The target was the competence protein ComEA from an unclassified Bermanella, possibly a single domain of it: MLFTIRLKRLSLCLLATMLCSMPVLAQTDDQNDAQPSAQPASKSTQVDINTANEAQLSQLSQVGKKKAQEIIRHRELNGPFKTVEDLVKVKGIGQNTLEKNRGRLLAGQ

The starting binder was a nanobody of 120 residues: QVQLQESGGGLVQAGGSLRLSCAASGSTSGIVRMGWYRQAPGKQRELLASIYAGGNKNYADSVKDRFTISRDNAKNTVYLQINSLKPEDTAVYYCNSRKLEGVTTVSDYWGQGTQVTVSS

Computed backbone of the complex, before any changes:
Amino acid sequence: MLFTIRLKRLSLCLLATMLCSMPVLAQTDDQNDAQPSAQPASKSTQVDINTANEAQLSQLSQVGKKKAQEIIRHRELNGPFKTVEDLVKVKGIGQNTLEKNRGRLLAGQ
Amino acid sequence: QVQLQESGGGLVQAGGSLRLSCAASGSTSGIVRMGWYRQAPGKQRELLASIYAGGNKNYADSVKDRFTISRDNAKNTVYLQINSLKPEDTAVYYCNSRKLEGVTTVSDYWGQGTQVTVSS
Repeated sequence: MLFTIRLKRLSLCLLATMLCSMPVLAQTDDQNDAQPSAQPASKSTQVDINTANEAQLSQLSQVGKKKAQEIIRHRELNGPFKTVEDLVKVKGIGQNTLEKNRGRLLAGQ
Repeated sequence: QVQLQESGGGLVQAGGSLRLSCAASGSTSGIVRMGWYRQAPGKQRELLASIYAGGNKNYADSVKDRFTISRDNAKNTVYLQINSLKPEDTAVYYCNSRKLEGVTTVSDYWGQGTQVTVSS
């Protein structure tokens, strides 16, 4: 590792010829092209109600932090859910919430 | 904080029965699940049966028709009745308890195990 005296003084003054200009931004986010192709599916990643953590459970529609914690508490006190339909046994989760999420739920063993 | 003591193992002839006990002591408030596992030489530890604070019981398919878990809440003790024993049931049997320590934080506690040996 070498110490080099700062030589920048020589070149700084005027060169900023900047070049500038660039169309730097133009490409900033081309991903837009790739983007939206997709996904009909609001089908996001499946959520396994027997193994998912609070953050994963909070991705479910109408399931916030408190309901996610209630899901976890229920499975700790009563054991794994046998079916996704058993989710309605959790405090604050009714049939409407189950149906809104049904395509994204698993009850793994 | 939770101490588990297994008992009831030993040598038994094939076709026989044993009743294993697991007494929990220490800071047992908040235990949500107790269960039994076994580990035979050269094999991974396997879950056999669980009993939850809510009353539900679970069994592995391999033992569900021969093993029964039960609990005496007054003694913080769970039992495993193991019937129609086969030489393949020879293993160290471990008790486990799961305790809910916070809103969603859990801890597992293990006993030292009790040997079950089934002679043919």

The site centred on a helical stretch of ComEA, from Gln69 to Asn78, and the loop that follows it. The nanobody's CDR3 lay along the helix, Val32 of its CDR1 rested on target Glu76 and Leu77, and its CDR2 covered the passage from helix to loop. Residues are numbered sequentially along each chain, not by an antibody scheme. All structures and effects described here were computed, and none was measured experimentally. Each step was compared with the baseline, the best design up to that point.

The first step was G54R in CDR2, where the glycine shared a backbone hydrogen bond with target Leu77. The mutation was predicted to be tolerated but brought no gain, and it was not kept. Arg54 preserved the bond and added packing against target Leu77 and Asn78. A bond between backbones can survive a change of side chain, and the extra contact apparently counted for little here.

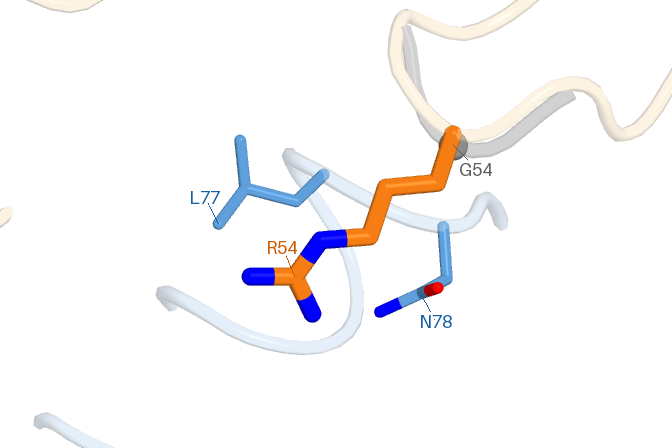
G54R beside target Leu77 and Asn78, with the old side chain gray, the new one orange and the target residues blue. These views use one predicted model apiece and draw its polar contacts as dashes; the description keeps to bonds found in a majority of the models.

Y52R replaced a CDR2 tyrosine that lay across target Leu77, Asn78, Gly79 and Pro80. Predicted affinity fell sharply, and the tyrosine stayed. The variant could not be placed reliably on the target, so its contacts were unknown. A flat ring probably suited the exposed backbone around the target's glycine and proline better than a flexible, charged chain did.

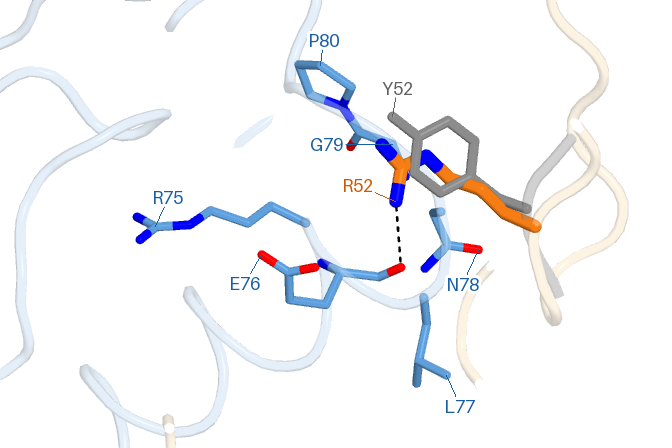
Y52R with the target segment from Arg75 to Pro80.

Y52M put methionine in place of the same ring, over the same four target residues. This variant was predicted to bind far worse and was discarded. No dependable complex emerged. Since methionine is uncharged and nonpolar, the result suggested that hydrophobicity alone could not substitute for tyrosine.

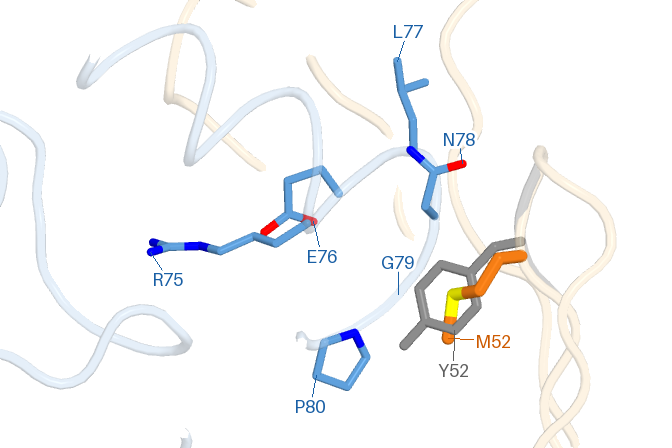
Y52M with target residues Arg75 to Pro80.

Y52F/R98K removed the hydroxyl from that tyrosine and changed the CDR3 arginine that formed a salt bridge with target Glu76. The pair was predicted to be severely damaging and was rejected, with no clear binding geometry. Both mutations are conservative, but phenylalanine loses a hydrogen-bonding group, and lysine cannot grip a carboxylate at two points as arginine can. Either loss, or both, could have been responsible.

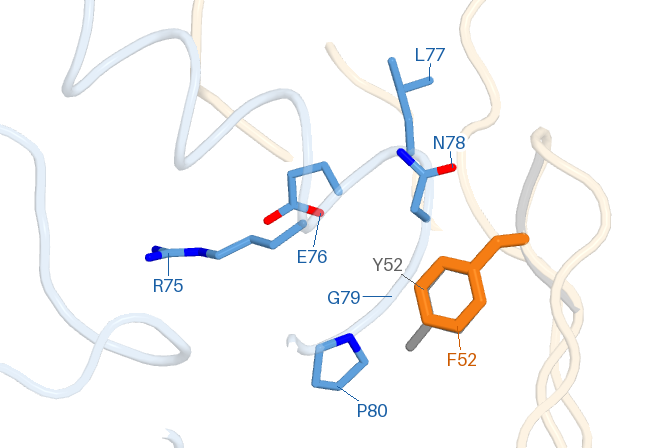
Y52F laid onto the earlier pose, with target Arg75 to Pro80.

T104W/V106Y altered two CDR3 residues: Thr104, which touched target Gln69 and Ile72, and Val106, which touched target Glu76. Predicted affinity decreased greatly, leaving the baseline as it was. The binder's position became uncertain. Two large rings may have been too much bulk against the helix, although neither was tested alone.

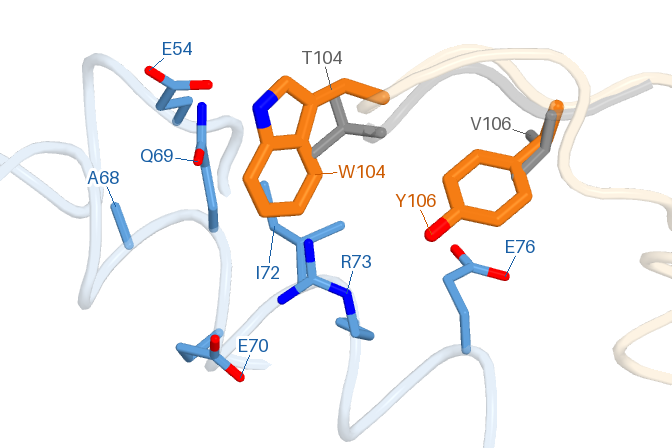
T104W/V106Y laid onto the earlier pose, with target residues including Gln69, Ile72, Arg73 and Glu76.

N58D changed a CDR2 asparagine that only grazed target Pro80. Predicted affinity rose, and the variant became the baseline. Asp58 formed a salt bridge with target Lys82, while the binder shifted and its Thr104 lost contact with target Gln69. Aspartate is nearly the same size as asparagine, so the gain most likely came from pairing its charge with the lysine.

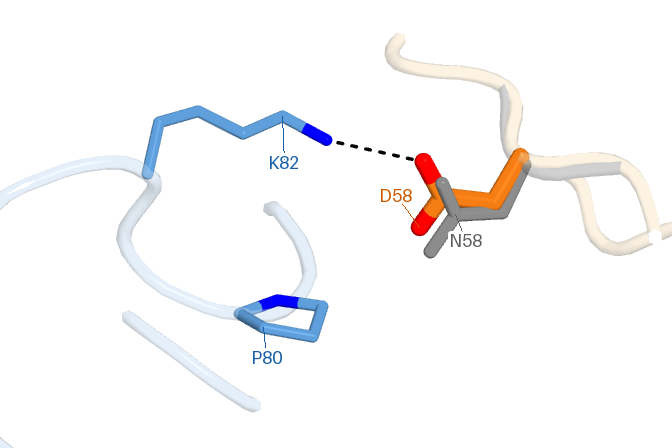
N58D with target Pro80 and Lys82.

V103S exchanged a CDR3 valine that leaned on target Gln69. It was predicted to be harmless, with no advantage, and was not carried forward. Ser103 still touched the glutamine after a shift in pose, suggesting that this contact did not depend on valine's methyl groups.

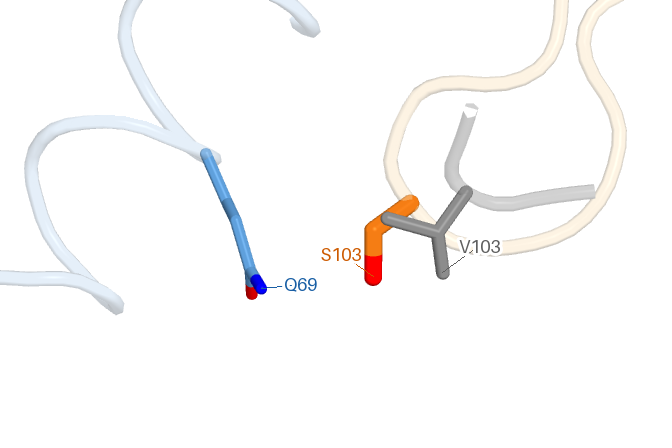
V103S with target Gln69.

T104V replaced a threonine that, in this baseline, merely brushed target Glu54. Predicted affinity stayed about level, and the threonine was retained. The binder moved, and Val104 settled against target Gln69 and Ile72. Recovering these contacts without a gain implied that they contributed little.

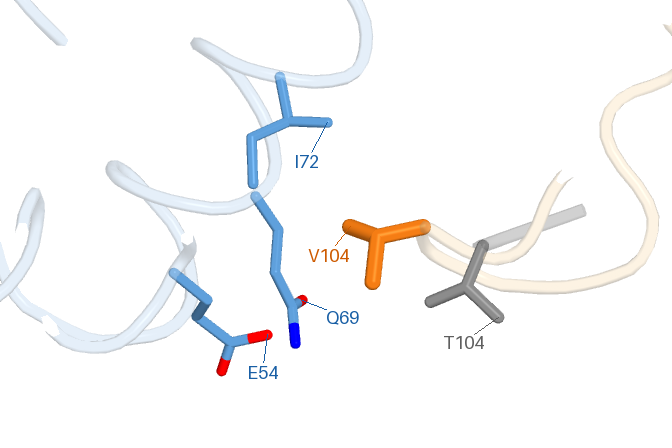
T104V with target Glu54, Gln69 and Ile72.

G54P/D58S changed both the glycine bonded to the backbone of target Leu77 and the aspartate paired with target Lys82. The combination was predicted to be very harmful and was dropped. In the shifted complex, Pro54 only skimmed target Leu77 and Asn78, and Ser58 had no lasting partner, although binder Thr104 regained target Gln69. Proline restricts the backbone and has no amide hydrogen, while serine has no charge. The hydrogen bond and salt bridge vanished together, so their likely costs could not be separated.

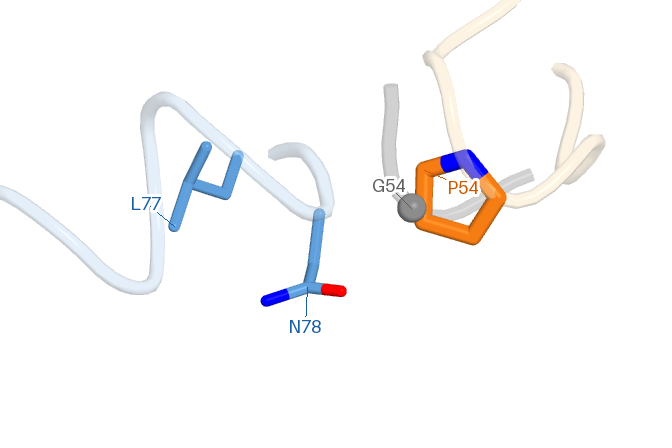
G54P with target Leu77 and Asn78.

L100F enlarged a CDR3 leucine that scarcely reached target Arg73. The mutation was predicted to be advantageous and joined N58D in the baseline. Phe100 lay against target Arg73, Glu76 and Leu77. As the pose adjusted, binder Val103 gained a backbone hydrogen bond to target Arg73, and binder Thr104 again met target Gln69. The ring's three partners share one face of the helix, where the leucine and the carbon stems of the two charged residues probably offered a nonpolar patch broad enough for phenylalanine.

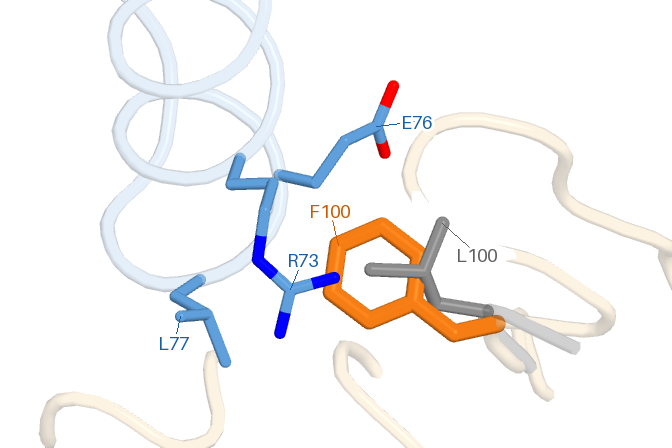
L100F with target Arg73, Glu76 and Leu77.

T28I/T104V combined a mutation at Thr28 in CDR1, which had no consistent target contact, with one at Thr104, now resting on target Gln69 and Ile72. Predicted affinity was essentially unchanged, and neither was kept. Ile28 found no steady partner, and Val104 made the same contacts as the threonine. The two residues have similar shapes, so the hydroxyl at position 104 again appeared dispensable.

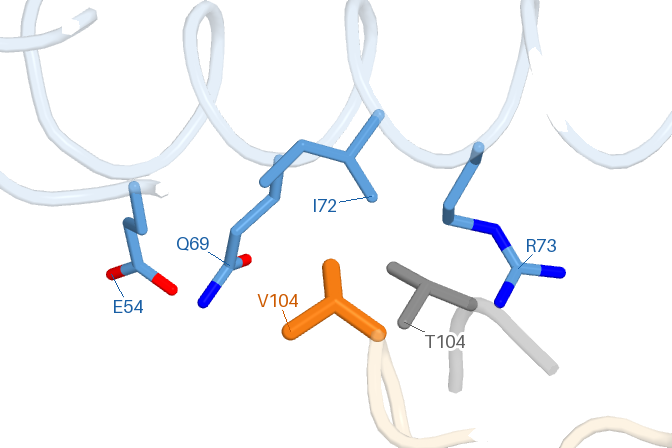
T104V with target Glu54, Gln69, Ile72 and Arg73.

F100H substituted histidine for the ring covering target Arg73, Glu76 and Leu77. A steep fall in predicted affinity left phenylalanine in place. The variant had no well-defined pose. Histidine is aromatic but smaller and more polar, which may have made it a poor match for this patch.

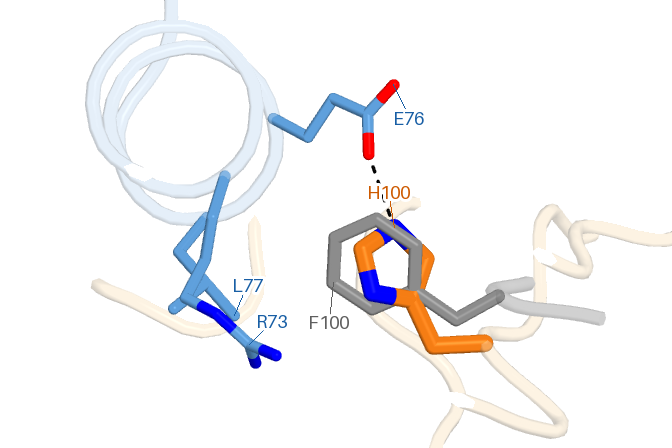
F100H with target Arg73, Glu76 and Leu77.

N56D/F100Y added a hydroxyl to the same ring and placed a charge at CDR2 position 56, where asparagine hydrogen-bonded to the backbone of target Asn78. The variant was predicted to bind much worse and was set aside. Its contacts could not be assigned. Aspartate lacks asparagine's side-chain hydrogen-bond donor, and a tyrosine hydroxyl is costly to bury without a partner, so either mutation might have contributed.

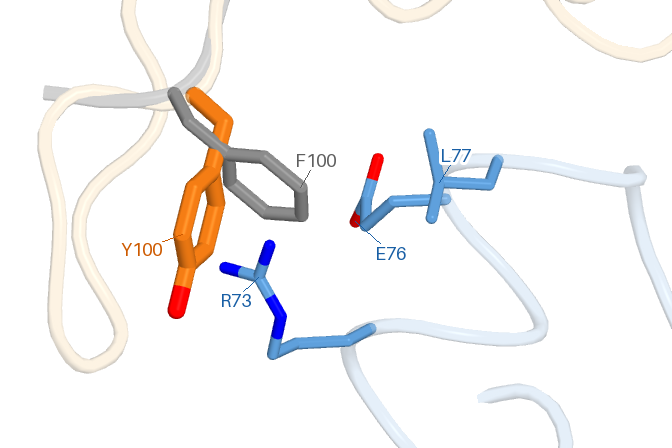
F100Y laid onto the earlier pose, with target Arg73, Glu76 and Leu77.

Y52K returned to the CDR2 tyrosine, which now covered target Leu77, Asn78 and Gly79. It was predicted to be strongly damaging, and the baseline stood. No trustworthy pose was found. Lysine, like arginine and methionine, put a flexible chain where a ring had been, strengthening the inference that this surface favored a flat side chain.

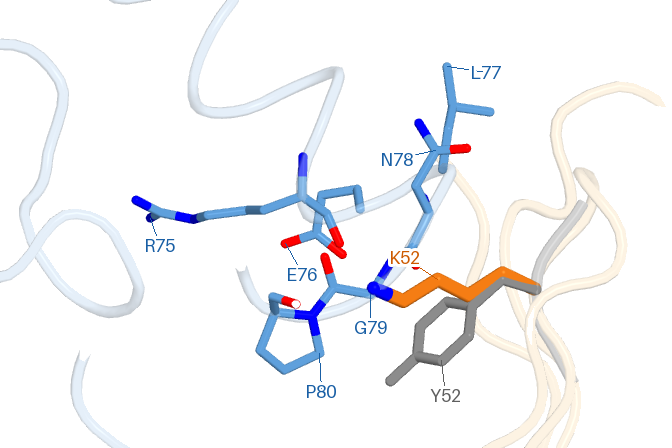
Y52K laid onto the earlier pose, with target Arg75 to Pro80.

D58Y/F100W replaced the aspartate bridging to target Lys82 and the phenylalanine on target Arg73, Glu76 and Leu77. Predicted affinity decreased sharply, and both mutations were discarded. The arrangement of the complex was unresolved. Loss of the charge pair, crowding by the larger rings, or both could have explained the result.

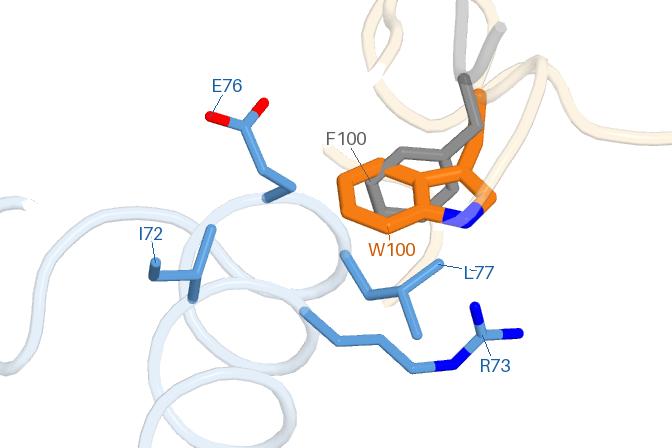
F100W with target Ile72, Arg73, Glu76 and Leu77.

F100Y/V103I changed that phenylalanine together with binder Val103, which touched target Gln69 and made a backbone hydrogen bond to target Arg73. The pair was predicted to be highly harmful and was not adopted. It gave no credible pose. Tyrosine at position 100 had now appeared in two large losses, casting suspicion on its hydroxyl, though a second mutation accompanied it each time.

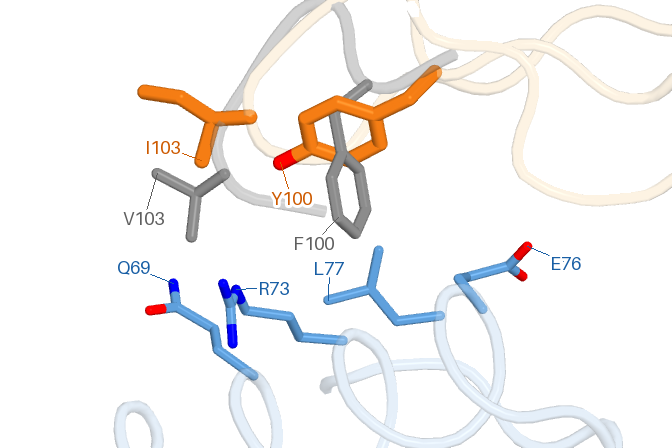
F100Y/V103I with target Gln69, Arg73, Glu76 and Leu77.

F100P put proline in place of the ring on target Arg73, Glu76 and Leu77. Predicted affinity fell far below the baseline, which was retained. The binder could not be positioned with confidence. Proline probably failed to span the patch and may also have distorted CDR3.

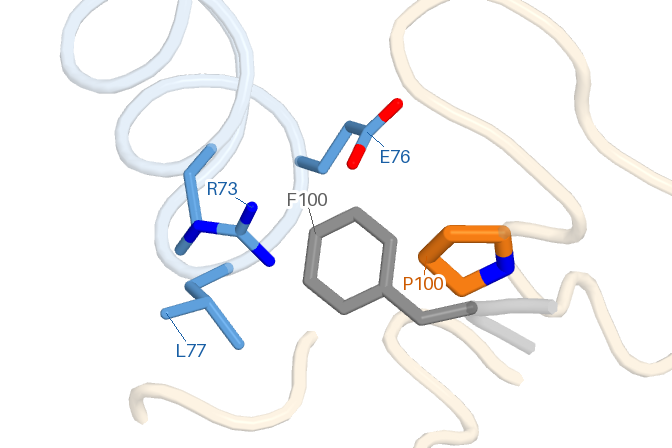
F100P with target Arg73, Glu76 and Leu77.

G54R/V106T changed the glycine bonded to the backbone of target Leu77 and the valine resting on target Glu76. Predicted affinity increased, and both mutations entered the baseline. Arg54 kept the backbone bond and added packing against target Leu77 and Asn78, while Thr106 stayed against target Glu76. G54R alone had been neutral in the starting design, and V106T was never tested alone. The gain could therefore have come from arginine's packing in the altered pose, from a more polar neighbor for the glutamate, or from both.

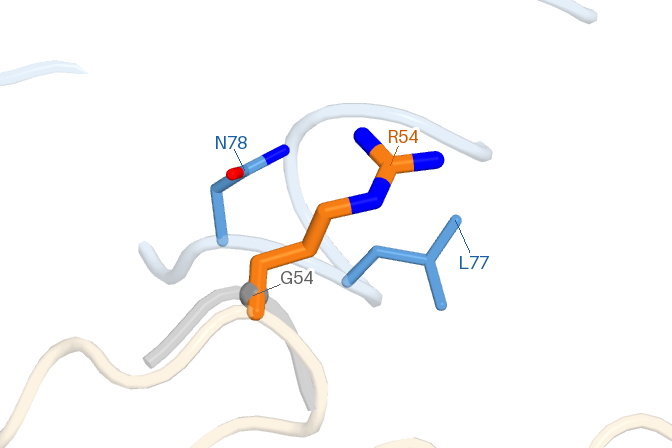
G54R with target Leu77 and Asn78.

The best design carried G54R/N58D/L100F/V106T, had a confidently modelled interface and was predicted to bind far better than the starting nanobody. Its sequence was: QVQLQESGGGLVQAGGSLRLSCAASGSTSGIVRMGWYRQAPGKQRELLASIYARGNKDYADSVKDRFTISRDNAKNTVYLQINSLKPEDTAVYYCNSRKFEGVTTTSDYWGQGTQVTVSS

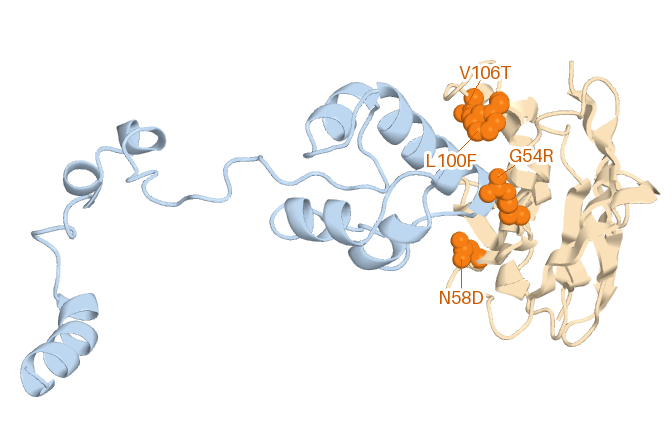
The final complex, with the target pale blue, the binder pale orange and the side chains of G54R/N58D/L100F/V106T as orange spheres.

Overall, the predictions favored a binder that held both the target's helix and the loop beyond it. On the helix, they favored phenylalanine at binder position 100, over target Arg73, Glu76 and Leu77, alongside the packing of binder Val32 and the salt bridge from binder Arg98 to target Glu76. Toward the loop, they favored tyrosine at binder position 52 and a negative charge at 58, opposite target Lys82. Hydrogen bonds completed this region, linking the backbones of binder Ala53 and Arg54 to that of target Leu77, and binder Asn56 to the backbone of target Asn78. Binder positions 103, 104 and 106 accepted small side chains, either polar or nonpolar.

The predictions argued most directly against flexible chains at binder position 52 and against histidine or proline at 100. Tyrosine or tryptophan at 100, large rings at 104 and 106, proline at 54, aspartate at 56, loss of the charge at 58, and the conservative changes in Y52F/R98K were disfavored only in pairs, so their individual costs remained uncertain.